Biochemist: The target is the ATP synthase delta subunit from Mesorhizobium japonicum: MAQSSSPISGVAERYAGSLFELALQANSVAKVESDLNSFEAMLAGSSDLTRLINSPVFSGEEQAKAIAAIADKAGITGLTGNFLRVVARNRRLFAVPGMIKAFRQIAAEHRGETAAEVTSAHELTAAQQTELKAALKSVAGKDVAISVTVDPSLLGGLVVKIGSRQIDTSLKTKLNSLKLALKEVG

The starting binder is a nanobody, numbered sequentially along its chain: QVQLVESGGGLVQAGGSLRLSCAASRRISSFTRMAWFRQAPGKEREFVAKIFLIDDKETYGDSVKGRFTISRDKGKNTVYLQMDSLKPEDTAVYYCAAGSFYSFSPSSSSYNYWGQGTQVTVSS

Predicted starting complex, target first:
């Protein structure tokens, strides 16, 4: 039943909030968002990078030097690069995935977009994600930022949490159709 | 304890205007954002308007965009909602809300403090 009140969530939010305010002041929110998306992709594609950010055997200084070199090679410079070094020195690199998610949410909220959290029993294919985004945009009347989490313990279908309770009949109908389709396949 | 007190509600004819105020018991600079929500009888609470206190960026619900304006007085702990071109559908209890930190939860659940509300009634 734990939600946004977890200790990791609080740490990630505070770091992402500070980064967001700095990025806003520097008129670089889009650049920082792009850099963070690039870093997230690198994490997904590299078990060594994932080990670096999670391993207790590295000192904060060692992590900071390694992260700086990796960021430089990836073209992640300026505010985002400095941010990753600071996080490393504070021994918080393990929380970077949460910080990226939080930054995305804050930026979306600032732009006036609606955020949706989606939990699915199975990974969604690219086609299914596109269909879900279209269904949510069609009902919400605006672009929807989707965050998908896979939970194999679900008996099938989807759980969607969207914005400030903008639930109407057409959204429920489209979500029920998606839940039935996923249940029939899985 | 933070207190938010709404005022300025009342009865107004369709096409008319009202200005709501929300006074906070603490300096509003300690919040990241403030917002107005409304709730008509038998309906769910609806987002109306939000202001980010770092840069005064305003956002609005689709049903009020172009008619309502959120603002704040930089010298006071007060946020305002100017409501123009009012319609009977705008009839609701209007609530002021404040958030003290950024959150990646659904937006209404991220507000820590809520006022008790002020009634706005728009007659045709």

How does it sit?

Structural biologist: All structures and binding effects here are computed, not measured. The nanobody lies across the target's helices. Its R33 and K50 form salt bridges with target E109, while its CDR2 gathers around target H110. In CDR3, Y102 lies against target G17, F20, E21 and I106, with F104 nearby on target S9, A102 and Q105.

Biochemist: The first mutant is D55N with K57N, in CDR2. What do the original residues touch?

Structural biologist: D55 rests on target L24 and hydrogen-bonds to target H110, which K57 also touches. Computed binding goes down sharply. No reliable pose emerges, and either lost charge could be responsible.

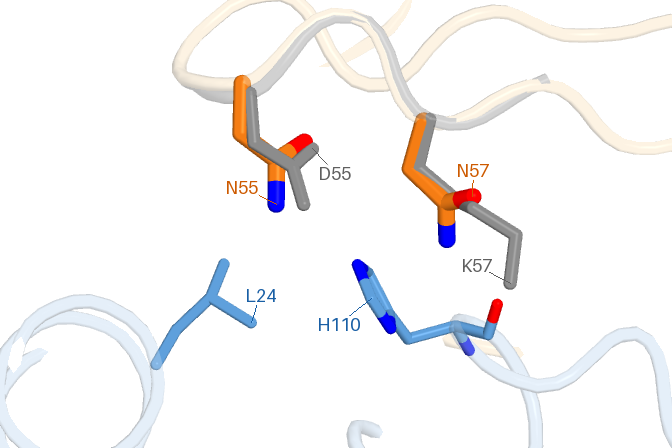
D55N and K57N are overlaid on the earlier pose near target L24 and H110, with old side chains gray, new ones orange and the target blue. Each close-up shows one of several predicted models, with close polar atoms joined by dashes; the text follows the consensus of the predictions, so the two can differ.

Biochemist: What about F52L in CDR2 with F104Y in CDR3?

Structural biologist: F52 lies on target E109 and H110, and F104 on target S9, A102 and Q105. The pair is computed to be unfavorable. The mutant has no dependable placement, so I can't separate losing one ring from adding a hydroxyl to the other.

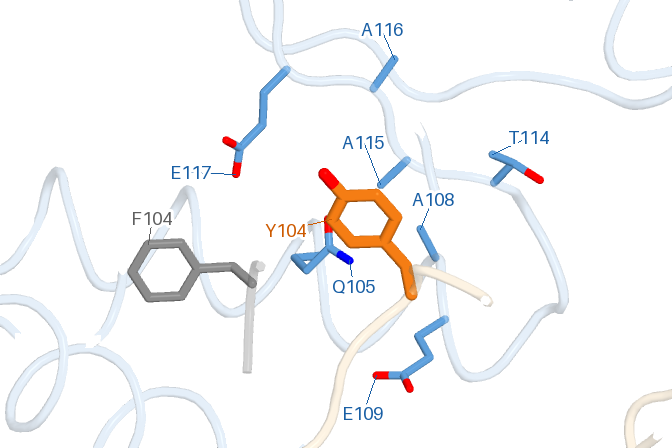
F104Y is overlaid on the earlier pose near target Q105, A108 and E109.

Biochemist: And T32K in CDR1 with K57N?

Structural biologist: T32 has no lasting contact, and K57 leans on target H110. Computed binding goes up, making this the baseline. K32 forms a salt bridge with target E21, and N57 still touches H110. The binder's F52 gains target F20, while its P106 leaves target G163. The new charge pair is a plausible cause, though the mutations aren't tested separately.

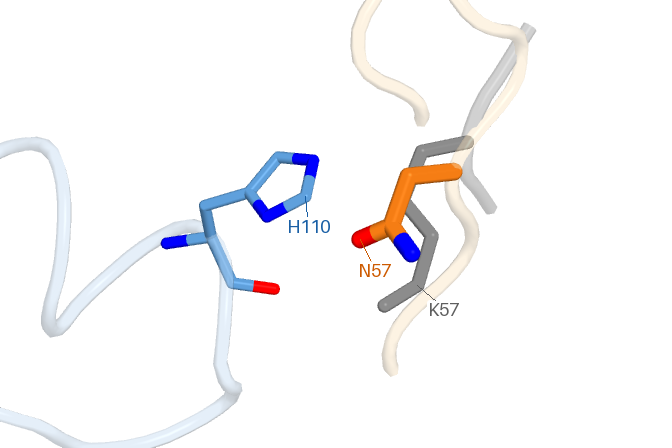
K57N is shown beside target H110.

Biochemist: On that baseline, what do R33Y in CDR1 and F104T do?

Structural biologist: R33 has its salt bridge to target E109, and F104 now rests on target E13 and Q105. The combination is predicted to be helpful and becomes the baseline. Y33 makes no steady contact, but T104 hydrogen-bonds to target E13, including through backbone, and fits against target A102 and Q105. N57 gains a hydrogen bond to the target's H110 backbone, while K50 loses some packing on E109 and F52 loses F20. A small hydroxyl side chain may suit this polar spot well enough to offset the lost bridge.

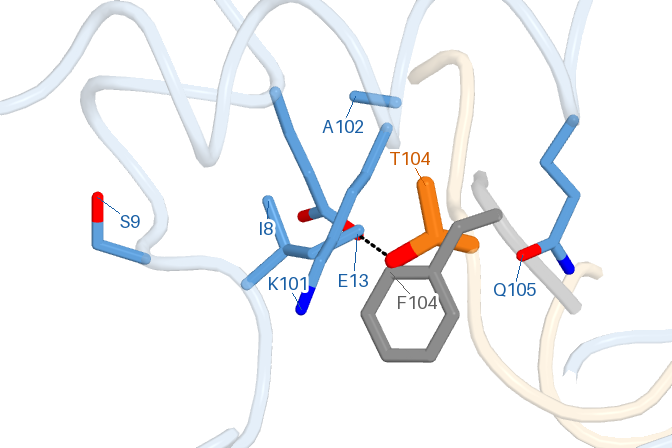
F104T is shown with target E13, A102 and Q105.

Biochemist: Next are the binder's E58T, in CDR2, and S109D, in CDR3.

Structural biologist: Neither original residue touches the target consistently. The mutant is computed to be favorable, so both mutations join the baseline. The new residues make no steady contacts either, leaving the gain unexplained.

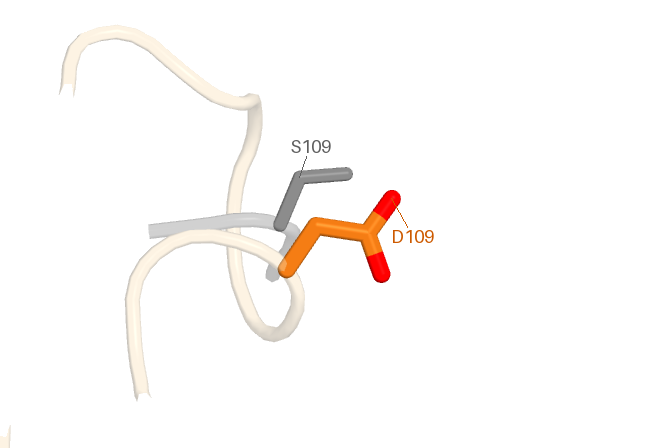
S109D is shown with no target residue close enough to draw.

Biochemist: What happens with D55N plus the binder's S110F in CDR3?

Structural biologist: D55 hydrogen-bonds to target H110, and S110 has no regular partner. Computed binding goes down, and the baseline stays. The nanobody takes a different pose, with N55 bonding to the backbone of target E109 and H110, and F110 lying on target G10, E13 and R14. Both mutants carrying D55N lose ground, hinting that the carboxylate matters, though each has a second mutation.

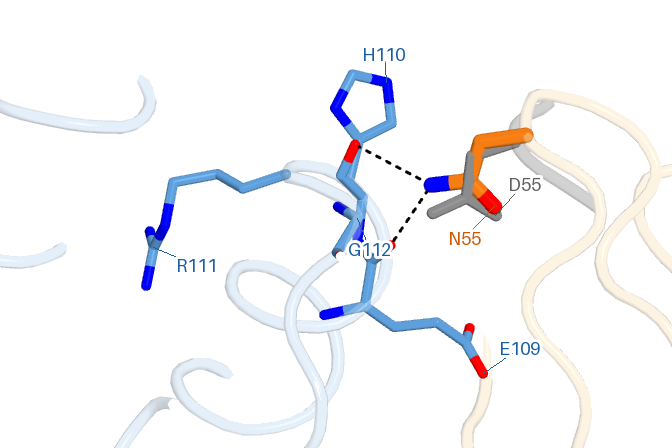
D55N is shown near target E109, H110 and G112, with the old binder overlaid on the new pose.

Biochemist: Suppose S110F comes with T104Y instead?

Structural biologist: T104 holds the hydrogen bonds to target E13, while the binder's S110 has no stable contact. This is predicted to be very harmful. Y104 touches target E13 and Q105 without those bonds, and F110 finds no steady partner. Losing the polar anchor may account for part of the drop.

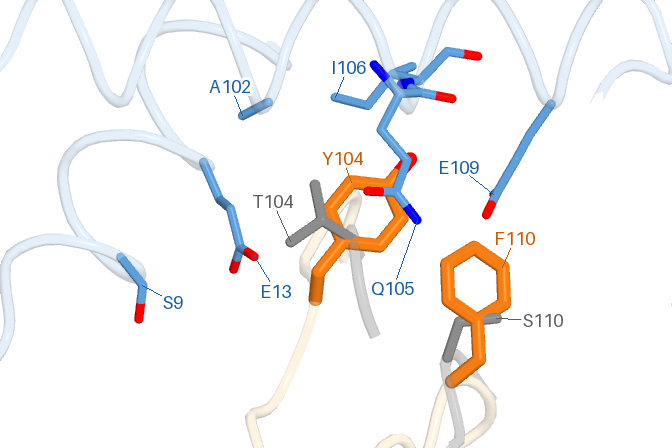
T104Y and S110F are shown with target E13, A102 and Q105.

Biochemist: And T104Y with I54V in CDR2?

Structural biologist: I54 covers target E21 and L24, and T104 is bonded to target E13. The result is computed to be unfavorable. The pose shifts, and the shorter V54 keeps E21 but loses L24. Y104 retains only the backbone bond to E13 and reaches target G163, while the binder's S103 gains a bond to E13. Those additions apparently don't repay the lost hydrophobic contact and threonine bond.

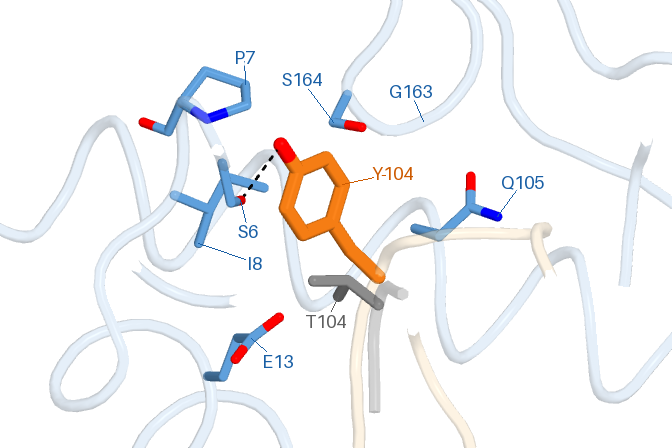
T104Y is shown near target I8, E13, Q105 and G163.

Biochemist: How about F52L together with T104Y?

Structural biologist: F52 sits on target E109 and H110, and T104 on target E13, A102 and Q105. Computed binding goes down steeply. In a shifted pose, L52 only grazes target F20 and H110, and Y104 lies on target I8, E13, Q105 and I106 without hydrogen bonds. The binder's T59 loses target G112, and its Y102 loses a bond to target E21. Disturbing both loops seems to loosen neighboring contacts too.

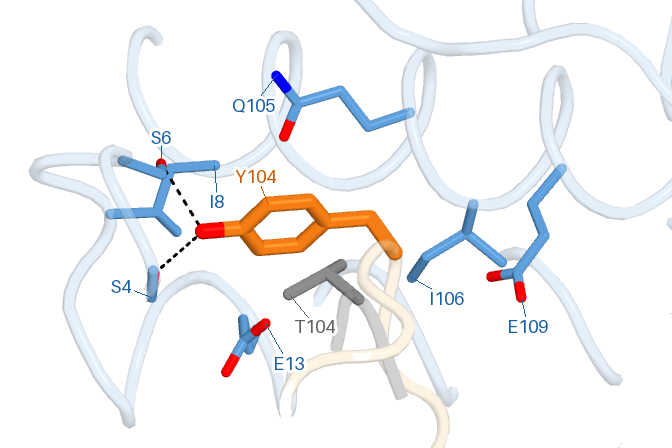
T104Y is shown among target I8, E13, Q105 and I106.

Biochemist: What if F52L is paired with I54A?

Structural biologist: F52 and I54 together cover target E109, H110, E21 and L24. Shrinking both is predicted to be strongly harmful. The mutant can't be placed with confidence, perhaps because CDR2 has too little nonpolar surface left to seat itself.

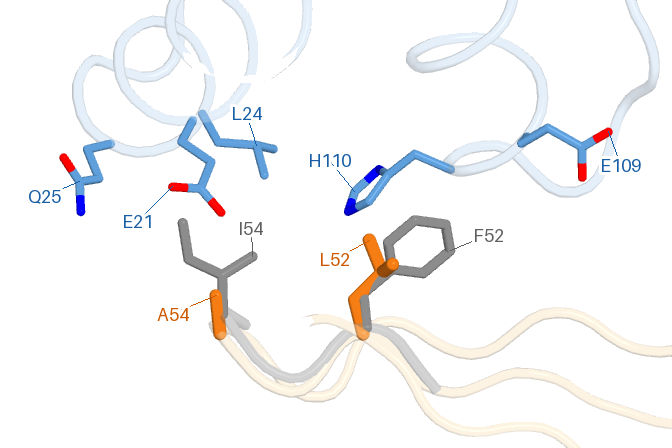
I54A and F52L are overlaid on the earlier pose near target E21, L24, E109 and H110.

Biochemist: Now T59E in CDR2 and S103G in CDR3?

Structural biologist: T59 rests against target G112, and S103 just brushes target E13. These are computed to be highly unfavorable, with no trustworthy pose. A glutamate might be repelled by nearby target E109, or glycine might make CDR3 too flexible, but both are guesses.

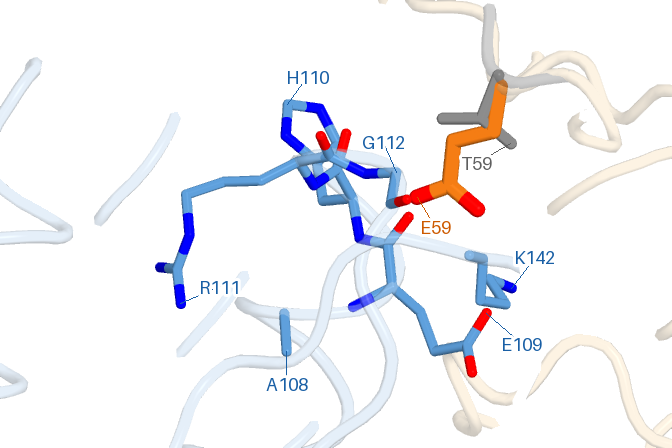
T59E is overlaid on the earlier pose near target E109, G112 and K142.

Biochemist: What does F52L do alongside P106T in CDR3?

Structural biologist: F52 contacts target E109 and H110, and P106 now contacts target S164. Computed binding goes down a long way. The pose moves, leaving L52 skimming target F20 and H110, and T106 skimming E109. T59 trades target G112 for E109 and the binder's F101 picks up target R14, but I54's contact and Y102's hydrogen bond with target E21 disappear. Leucine probably can't replace the broad ring, and proline may help shape its loop.

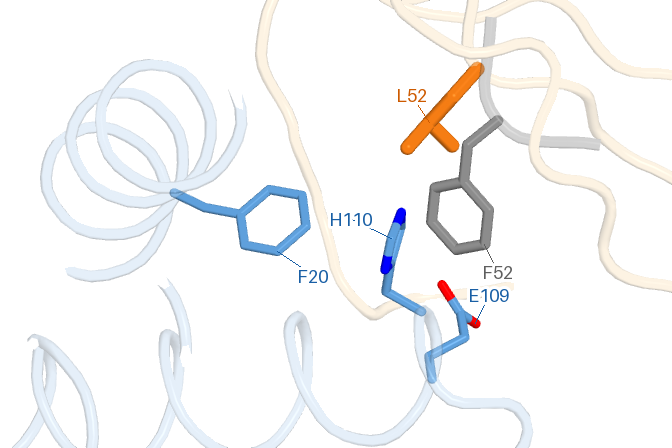
F52L is shown with target F20, E109 and H110.

Biochemist: And the binder's D55R with Y102A?

Structural biologist: D55 bonds to target H110, while Y102 spans target G17, F20, E21 and I106 and hydrogen-bonds to E21. The mutations are predicted to be severely harmful. No convincing pose remains. Alanine would vacate the space that glycine leaves for a ring on the target helix, though the charge reversal could also contribute.

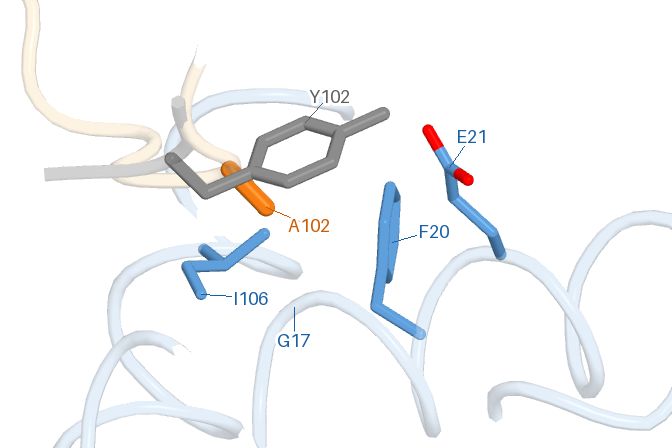
Y102A is overlaid on the earlier pose beside target G17, F20, E21 and I106.

Biochemist: What about F52P with Y102Q?

Structural biologist: These replace the rings lying on target E109 and H110 and on the patch around target G17. Computed binding goes down heavily, and the placement is uncertain. Glutamine can hydrogen-bond but lacks a flat aromatic face, and proline may distort CDR2.

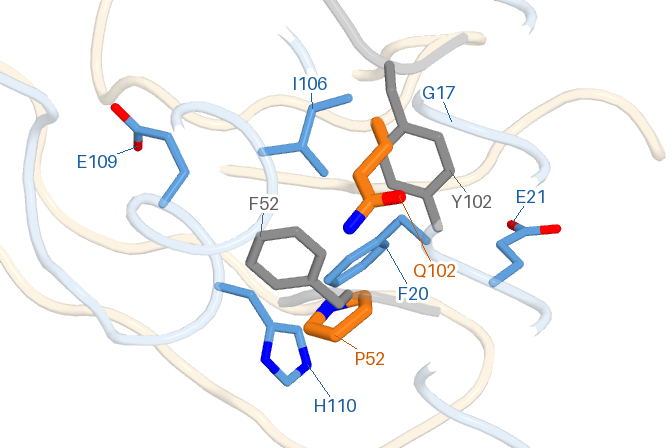
Y102Q and F52P are overlaid on the earlier pose near target G17, F20, E21 and H110.

Biochemist: How does T104Y fare with P106L?

Structural biologist: T104 bonds to target E13, and P106 touches target S164. This pair is computed to be unfavorable. Y104 keeps the backbone bond and adds target K101 to its neighbors, while L106 lies on target E109 instead. Every mutant with tyrosine at 104 falls behind, suggesting that extra bulk doesn't help there, although it is never tested alone.

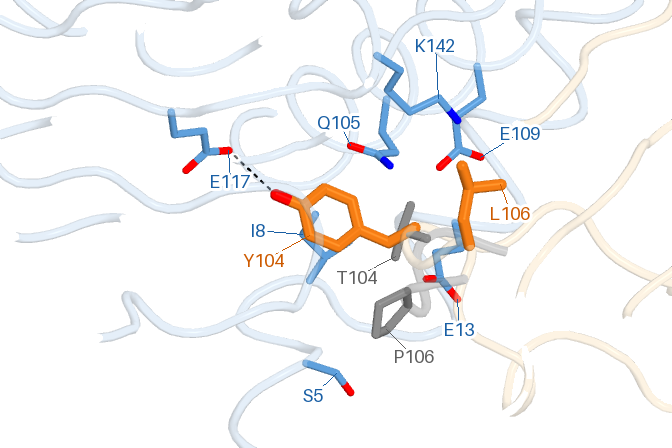
T104Y and P106L are shown with target E13, Q105 and E109.

Biochemist: And the binder's K32R with Y102K?

Structural biologist: Both original residues engage target E21, K32 by a salt bridge and Y102 by a hydrogen bond and packing. The swap is predicted to be very harmful, and no pose is well defined. Arginine keeps the charge, so I suspect the lost ring more, as all three mutants lacking it fare badly.

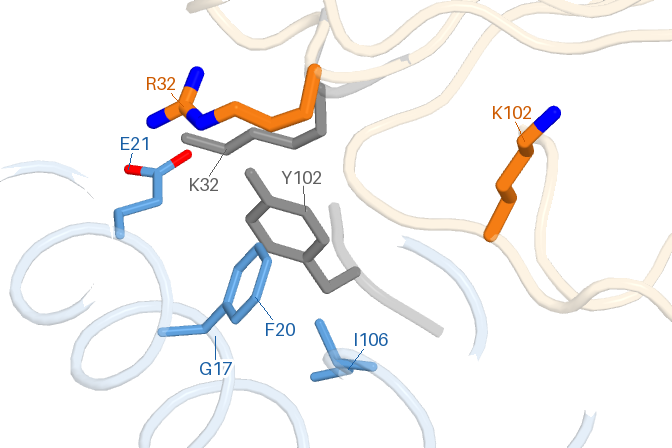
Y102K and K32R are overlaid on the earlier pose near target G17, F20, E21 and I106.

Biochemist: Which design comes out best overall?

Structural biologist: The baseline carrying T32K, R33Y, K57N, E58T, F104T and S109D, which has a confidently modelled interface and far better predicted binding than the start: QVQLVESGGGLVQAGGSLRLSCAASRRISSFKYMAWFRQAPGKEREFVAKIFLIDDNTTYGDSVKGRFTISRDKGKNTVYLQMDSLKPEDTAVYYCAAGSFYSTSPSSDSYNYWGQGTQVTVSS

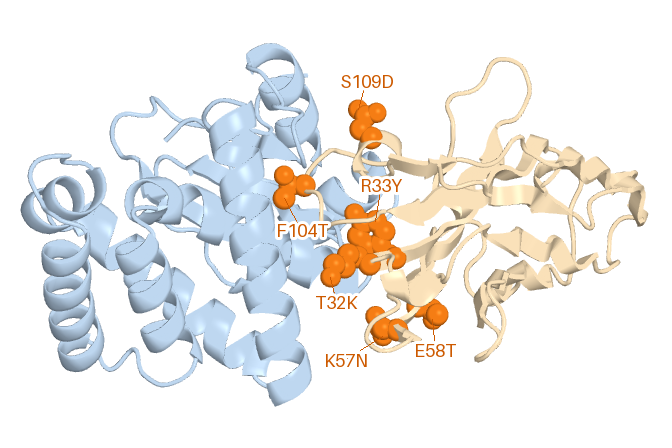
The final complex has the target in pale blue, the binder in pale orange and the side chains that differ from the start as orange spheres.

Biochemist: So what does this target want from a binder?

Structural biologist: The predictions favor two aromatic anchors on the binder: Y102 over target G17, F20 and I106, and F52 on target E109 and H110. Around them, they favor partners for the target's glutamates, with K32 and Y102's hydroxyl at E21, K50 at E109, and the small, polar T104 at E13. Binder D55 and N57 supply hydrogen bonds to target H110, and I54 supplies hydrophobic bulk against target L24. At the edge, binder T59, D62 and P106 touch target G112, G141 and S164, respectively.

The predictions argue against replacing either ring, shortening I54, removing D55's negative charge or putting tyrosine at 104. A new contact is not enough if established ones are lost. Since the mutations all come in pairs, these preferences for individual positions remain inferences.